Fitting a helical minibinder to a Salinivibrio Hpt domain

The site on this Hpt domain-containing protein from Salinivibrio poses a problem of mixed chemistry. Its helices present leucine, isoleucine and methionine beside charged and amide side chains, so a binder must cover nonpolar surface without stranding polar groups. All structures and binding outcomes here came from computation, not measurement.

Target sequence: LEDKQFTPMSSRSSSLPEPEPEPEPEPEPEPEPEPEPEPSQIEALSQDHGEAVMSDSCPVDVQHIKDQIGDSMELVTMLLNKYVKNQTQDLTALKQAFEEQDVGKVKKLAHKMKGAAAMIGAGDLSKTCLELEKSPYEDLESLQPYIHPIEVQTALIVEQIASLPETS

Starting binder, 65 residues: SMSISELKKELIEMIKRILKHEDEDALNTVIRYIRKMKNGRQARKLVRIVRAFFRADDEDEEEDD

Predicted starting complex, target first:
């Protein structure tokens, strides 16, 4: 029962120099973003200016919320109204952190907004916040492009919530 | 670990703080729904969500999964 050095590899001389290079599977990449043809996307953007844009996709998955906490639109509306208030404050704080050049706060706010969006089933916003949180960049210029998508996705959520049936 | 009765008590207390500026009909409707909840899993999830949204202003010192 001895050889308790079950780790056969380390049975040699205890402290290897430094683990070697190994590969690290970090697949990172995925680089093919492909931004190739960018100019033509502007034409696709101008094809309809937001009229039937929000009718078929809902940024918040209300049925998911009901599955988690029960089928009550009053309760769902209450939670979504509080979420909107919190998210609006967090977005303002995010922009201020950019003006203060505080990357650490930017990433901390991204983490917070990611979690809150996931709780209400706002998957697109949660994904965008995750990408900002996990971005390898530490400079504001590289992080700035994440702000607009977060603003747009937040505004879509606000509009969805404002169109919920009024409760009285 | 809390019983569903204890969860409902905590929920009603938090909801009253969250909705203290809303009209009373909405508050009463939500409280009535909570009193009828029988699913402890849903009640526990609701407590977790409400705690997260209510404590967002404090310190985020206990947020770990």
């Amino acid at each position: 029962l001895e050889d308790k050095q079950f780790t056969p590899m380390s049975s040699r001389s205890s402290s290897l120099p430094e683990p070697e290079p190994e590969p690290e599977p970090e697949p990172e990449p995925e680089p093919e973003p492909e931004p190739e043809p960018e100019p033509s996307q502007i034409e696709a953007l101008s094809q309809d200016h937001g009229e039937a844009v929000m009718s078929d996709s809902c940024p918040v998955d209300v049925q998911h919320i009901k599955d988690q906490i029960g089928d009550s639109m009053e309760l769902v509306t209450m939670l979504l109204n509080k979420y909107v208030k919190n998210q609006t404050q967090d977005l303002t704080a995010l922009k201020q952190a950019f003006e203060e050049q505080d990357v650490g706060k930017v990433k901390k706010l991204a983490h917070k907004m990611k979690g809150a969006a996931a709780m209400i089933g706002a998957g697109d916003l949660s994904k965008t916040c995750l990408e900002l949180e996990k971005s390898p960049y530490e400079d504001l210029e590289s992080l700035q492009p994440y702000i607009h998508p977060i603003e747009v996705q937040t505004a879509l959520i606000v509009e969805q919530i404002a169109s919920l049936p009024e409760t009285s | 670990s809390m019983s569903i009765s204890e969860l409902k008590k905590e929920l009603i207390e938090m909801i009253k703080r969250i909705l203290k500026h809303e009209d009373e009909d909405a508050l009463n409707t939500v409280i009535r729904y909570i009193r009828k909840m029988k699913n402890g899993r849903q009640a526990r999830k609701l407590v977790r969500i409400v705690r997260a949204f209510f404590r967002a202003d404090d310190e985020d010192e206990e947020e770990d999964d």

Every substitution was made in the binder, and each design was compared with the template, the best design up to that point.

1. Ile49→Phe replaced a helix 3 residue that packed against target Leu79. The predicted effect was strongly negative. The ring reached target Gln68, Ile69, Leu79 and Met119, but the binder shifted and its Tyr33 lost a hydrogen bond. The extra bulk probably displaced the helix.

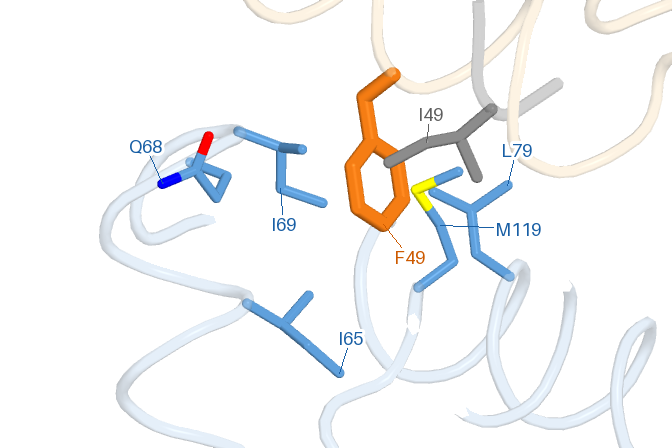
Ile49→Phe near target Ile69, Leu79 and Met119, with the old side chain gray, the new one orange and target residues blue. Here and below, any dashes link polar atoms that lie close in one sampled model; some don't hold up in repeat predictions, and the text doesn't count them.

2. Leu46→Val and Phe53→Met altered helix 3, where leucine touched target Ile69, Leu75 and Leu79, and phenylalanine touched Tyr83, Ala116, Met119 and Ile120. The design ranked worse. Of those partners, valine kept only Ile69 and methionine only Tyr83, so either loss of packing could be responsible.

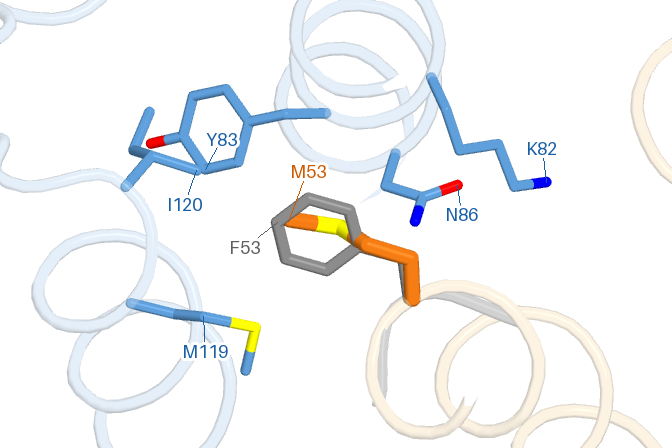
Phe53→Met beside target Tyr83, Met119 and Ile120.

3. Thr29→Glu changed a helix 2 residue resting on target Glu74, while Leu46→Ala shortened the same leucine. The pair was predicted to be damaging. Glu29 still met Glu74, bringing like charges together, and Ala46 reached only Ile69. Repulsion and lost packing are both plausible causes.

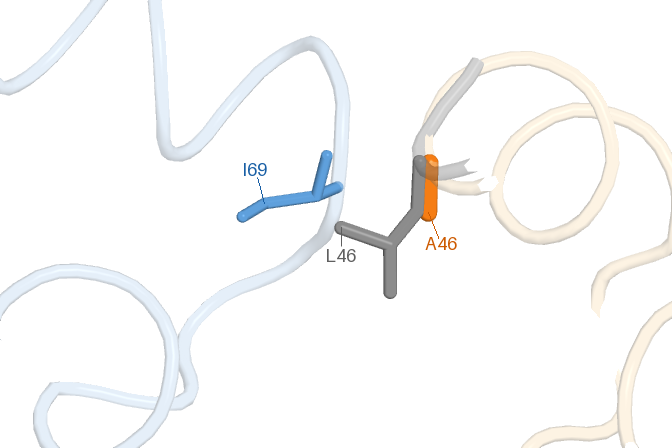
Leu46→Ala beside target Ile69.

4. Val30→Ala trimmed a helix 2 contact with target Glu74 and Leu75, and Phe53→Tyr added a hydroxyl to the ring beside target Met119 and Ile120. This design ranked far worse, and no reliable binding arrangement emerged. Burying a hydroxyl may have been costly, although the smaller residue at 30 could also be responsible.

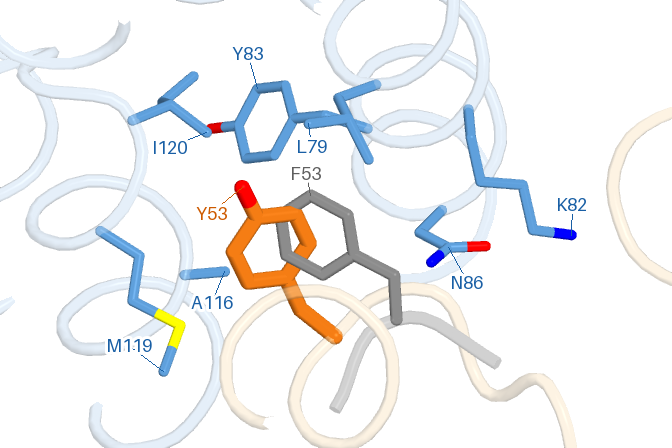
Phe53→Tyr among target Tyr83, Ala116, Met119 and Ile120.

5. Tyr33→Arg replaced a helix 2 ring that lay against target Gly70, Ser72 and Leu75 and hydrogen-bonded to the Asp71 backbone. The substitution was predicted to be severely damaging. The binder could not be placed with confidence, perhaps because a long, charged side chain fits poorly beside Leu75.

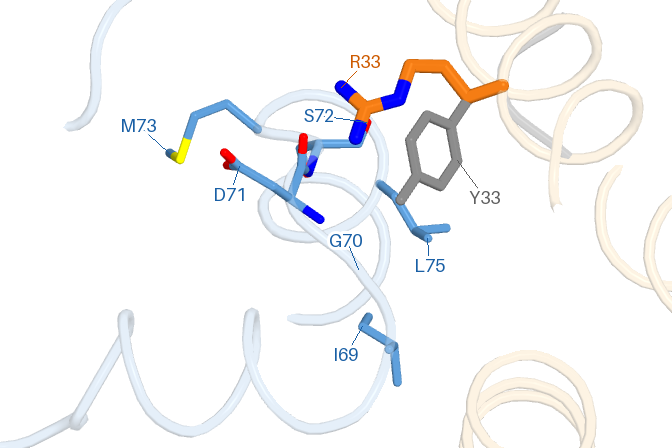
Tyr33→Arg, overlaid on the earlier pose, near target Asp71, Ser72 and Leu75.

6. Lys45→Asn and Glu59→Ala both fell in helix 3. Lysine packed against and hydrogen-bonded to target Gln68, while glutamate had no lasting partner. The predicted effect was positive, and this became the template. Asn45 kept those interactions and added a hydrogen bond to the Gln68 backbone, while Ala59 made no steady contact. The short amide offers a likely explanation, but was not tested alone.

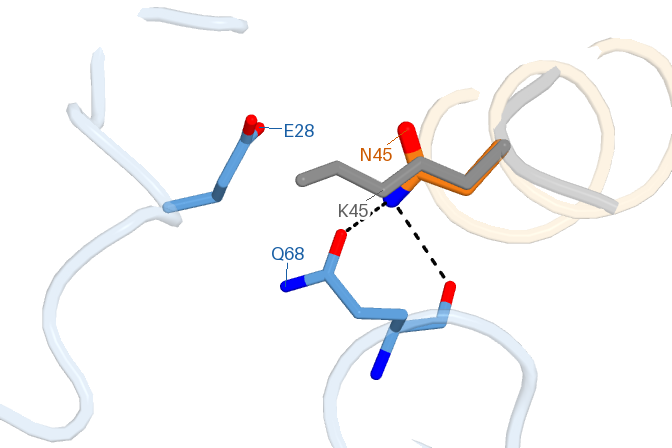
Lys45→Asn beside target Gln68.

7. Glu10→Arg reversed a charge in helix 1, at a position without steady target contact. It ranked better and was carried forward. Arg10 also stayed clear of the target, so its own contacts do not explain the gain. The binder shifted, however: helix 1 left target Met78 and binder Thr29 met it, binder Arg32 formed a salt bridge with target Glu74, and binder Tyr33 hydrogen-bonded to target Ser72.

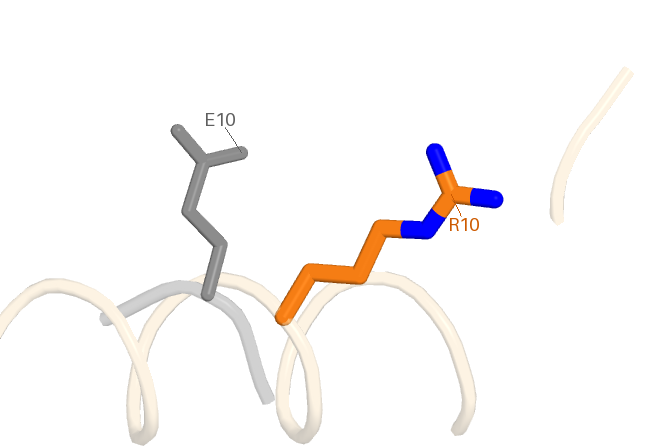
Glu10→Arg, with no target residue close enough to be drawn.

8. Tyr33→Phe removed the hydroxyl from a residue now hydrogen-bonded to target Ser72 and Glu74, and Leu46→Ile reshaped one touching target Ile69 and Leu75. Together they were predicted to be damaging. Both kept their packing partners, but the hydrogen bonds disappeared. Either that loss or isoleucine's different branching might account for the result.

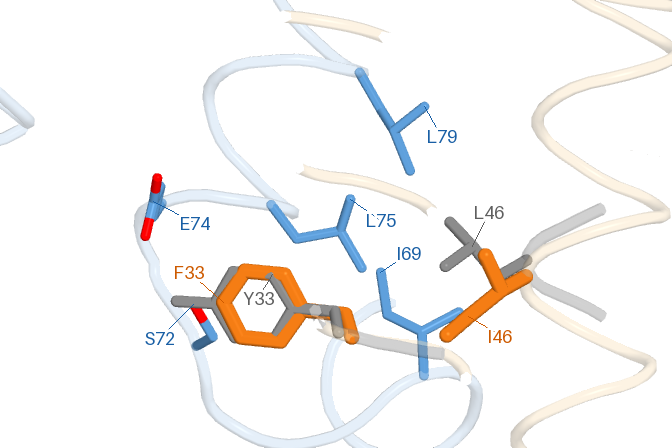
Tyr33→Phe and Leu46→Ile near target Ile69, Ser72, Glu74 and Leu75.

9. Leu46→His put a polar ring in place of the leucine on target Ile69 and Leu75, and Phe54→Ala removed a helix 3 ring lying against target Lys82. The predicted effect was heavily negative. His46 kept only Ile69, Ala54 had no steady partner, and the binder's Arg32 salt bridge broke. Two weakened nonpolar contacts probably let the binder slip.

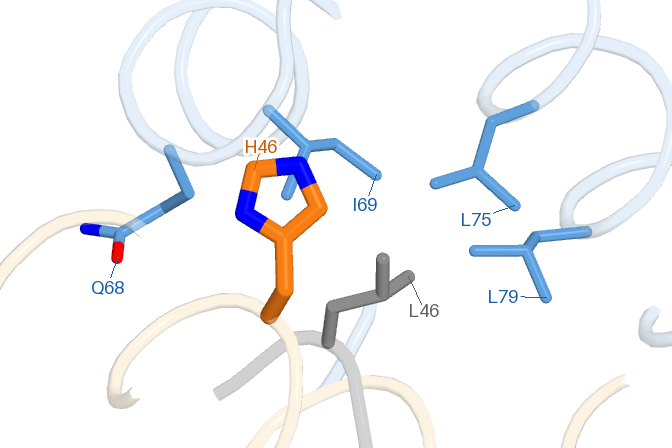
Leu46→His near target Ile69, Leu75 and Leu79.

10. Tyr33→Phe, again removing the hydroxyl near target Ser72 and Glu74, accompanied Gln42→Asn, which shortened a helix 3 residue touching target Ile69. The pair was predicted to be tolerated, with little change, and the template stayed. Both kept their packing, though Phe33 made no hydrogen bonds. The hydroxyl thus seemed dispensable here, which casts suspicion on Ile46 in design 8.

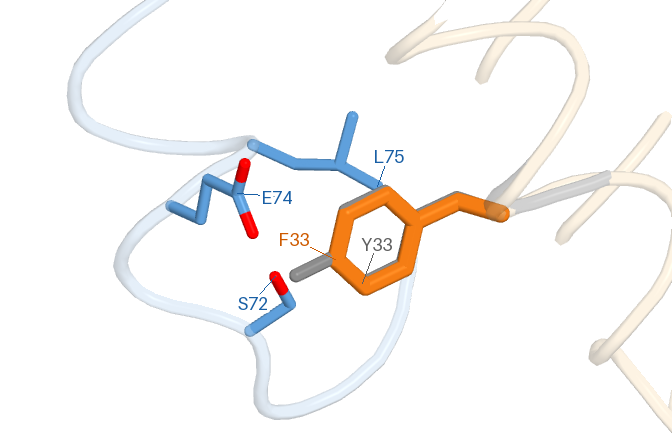
Tyr33→Phe beside target Ser72, Glu74 and Leu75.

11. Gln42→Arg lengthened the residue on target Ile69, and Phe54→Tyr added a hydroxyl to the ring on target Lys82. The combination was predicted to be advantageous and became the template. Arg42 covered both Ile69 and Gly70, Tyr54 stayed on Lys82, and binder Ala26 reached target Met78. Broader coverage may have helped, but neither substitution can be credited alone.

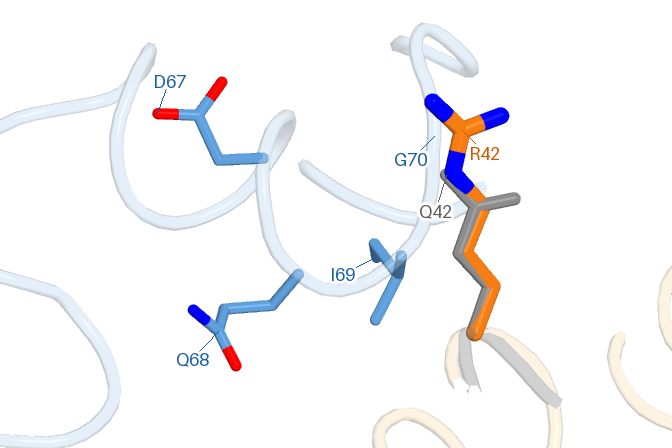
Gln42→Arg beside target Ile69 and Gly70.

12. Tyr33→Asn replaced the ring on target Ser72, Glu74 and Leu75, while Arg42→His changed the contact with target Ile69 and Gly70. The design ranked about level and was not adopted. Asn33 kept both hydrogen bonds and touched Leu75. His42 added packing on target Gln68 and a hydrogen bond to the Asp67 backbone, possibly offsetting the smaller surface at 33.

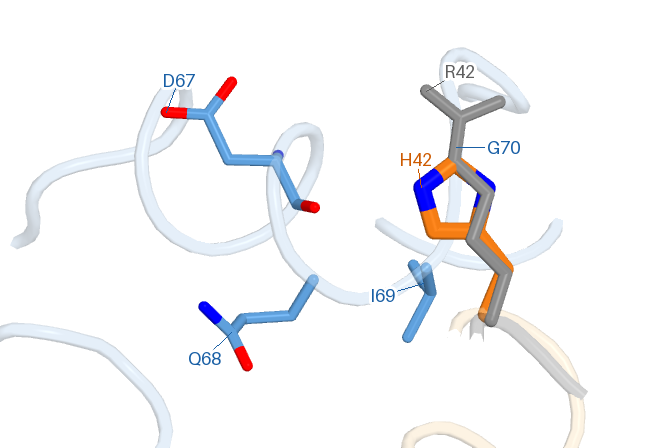
Arg42→His near target Asp67, Gln68, Ile69 and Gly70.

13. Tyr54→Leu removed the ring on target Lys82, and Asp60→Ser altered a helix 3 residue with no regular partner. The predicted effect was negative. Neither new residue held a target contact, and binder Thr29 left target Met78. Leucine probably could not replace a flat ring along the lysine's hydrocarbon chain.

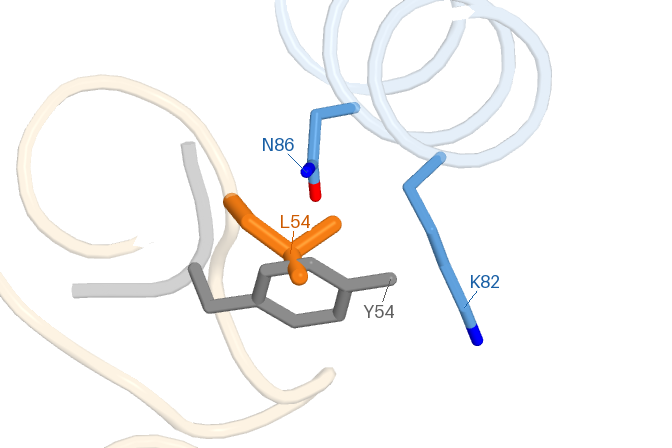
Tyr54→Leu near target Lys82 and Asn86.

14. Tyr33→Phe, at the contact with target Ser72 and Glu74, was paired with Met37→Ile, in a loop that grazed target Ile69 and Leu75. This ranked worse. Phe33 packed without hydrogen bonds, Ile37 brushed only Ile69, and binder Ala26 lost target Met78. Design 10 points toward the loop substitution as the cause, although its template differed.

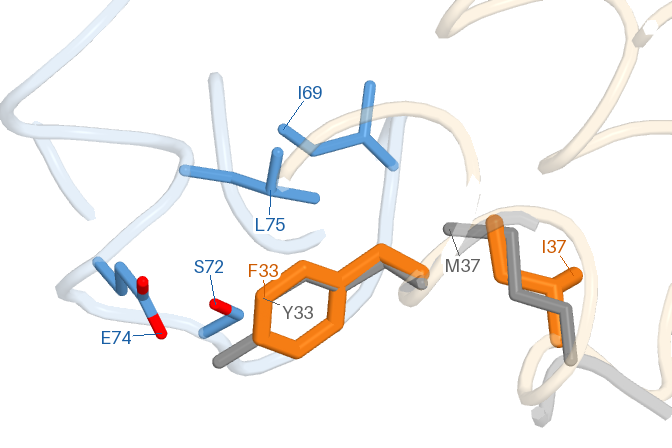
Tyr33→Phe and Met37→Ile near target Ile69, Ser72, Glu74 and Leu75.

15. Leu46→Asn made the contact with target Ile69 and Leu75 polar, while Ala56→Gln enlarged a helix 3 residue that just reached target Lys112. The pair was predicted to be very damaging, and the binder's position became uncertain. An amide against nonpolar side chains is a likely cause, though Gln56 may have contributed.

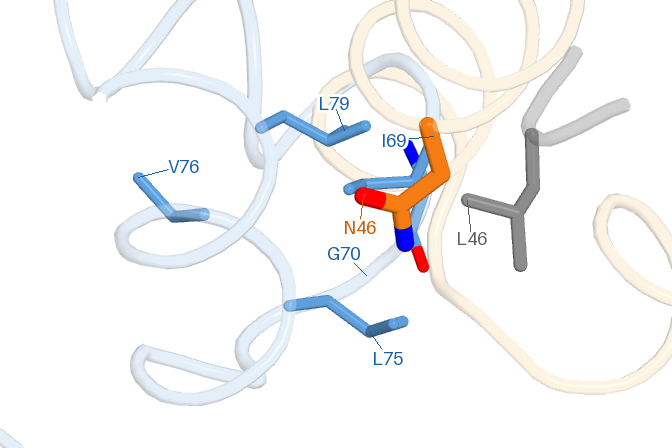
Leu46→Asn, overlaid on the earlier pose, near target Ile69, Leu75 and Leu79.

16. Arg32→Phe replaced the helix 2 residue salt-bridged to target Glu74, and Tyr54→Arg replaced the ring on target Lys82. The design ranked much worse. Neither new side chain found a steady partner, and helix 2 lost several contacts. Breaking an ion pair and putting a positive charge near lysine could each have contributed.

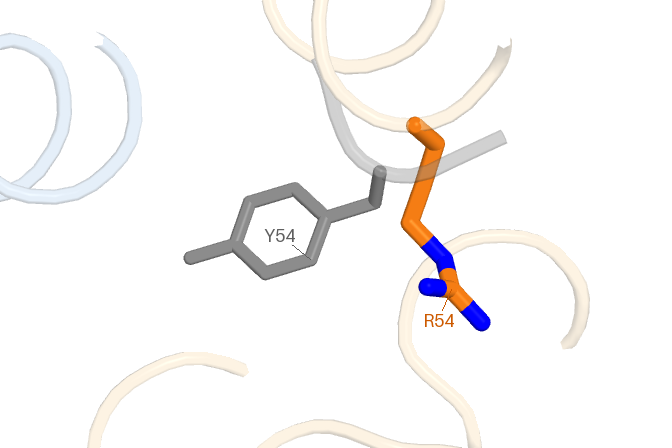
Tyr54→Arg, with no target residue close enough to be drawn.

Design 11 was the best overall, carrying Glu10→Arg, Gln42→Arg, Lys45→Asn, Phe54→Tyr and Glu59→Ala. It ranked far better than the starting binder, and its interface was predicted with confidence.

Final sequence: SMSISELKKRLIEMIKRILKHEDEDALNTVIRYIRKMKNGRRARNLVRIVRAFYRADDADEEEDD

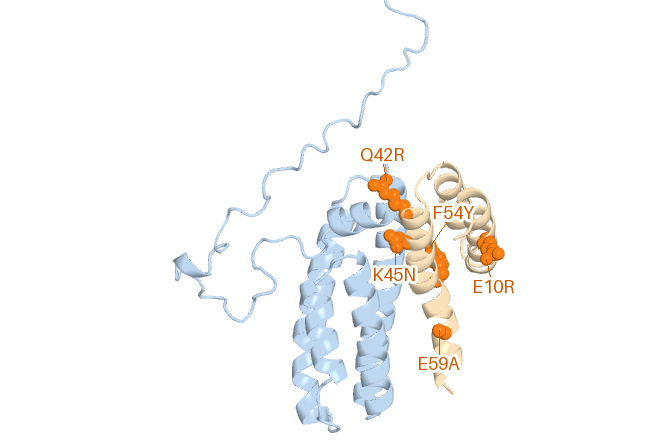
The final complex, with the target pale blue, the binder pale orange and the side chains that differ from the start as orange spheres.

The predictions favor a nonpolar core on binder helix 3: Leu46 against target Ile69 and Leu75, Ile49 against Leu79, and Phe53 among Tyr83, Ala116, Met119 and Ile120. They disfavor a bulky ring at 49. Every design replacing Leu46 or Phe53 also ranked lower, though each carried a second substitution.

Around that core, the predictions favor an aromatic residue at binder position 54 against target Lys82, a short amide at 45 for target Gln68, and arginine or histidine at 42 over target Ile69 and Gly70. On helix 2, they favor keeping binder Ala26, Thr29 and Val30 against target Met78, with Arg32 paired to target Glu74. Binder position 33 suits tyrosine and can accept phenylalanine or asparagine in some combinations, but arginine there is best avoided. Away from the interface, they favor arginine over glutamate at binder position 10.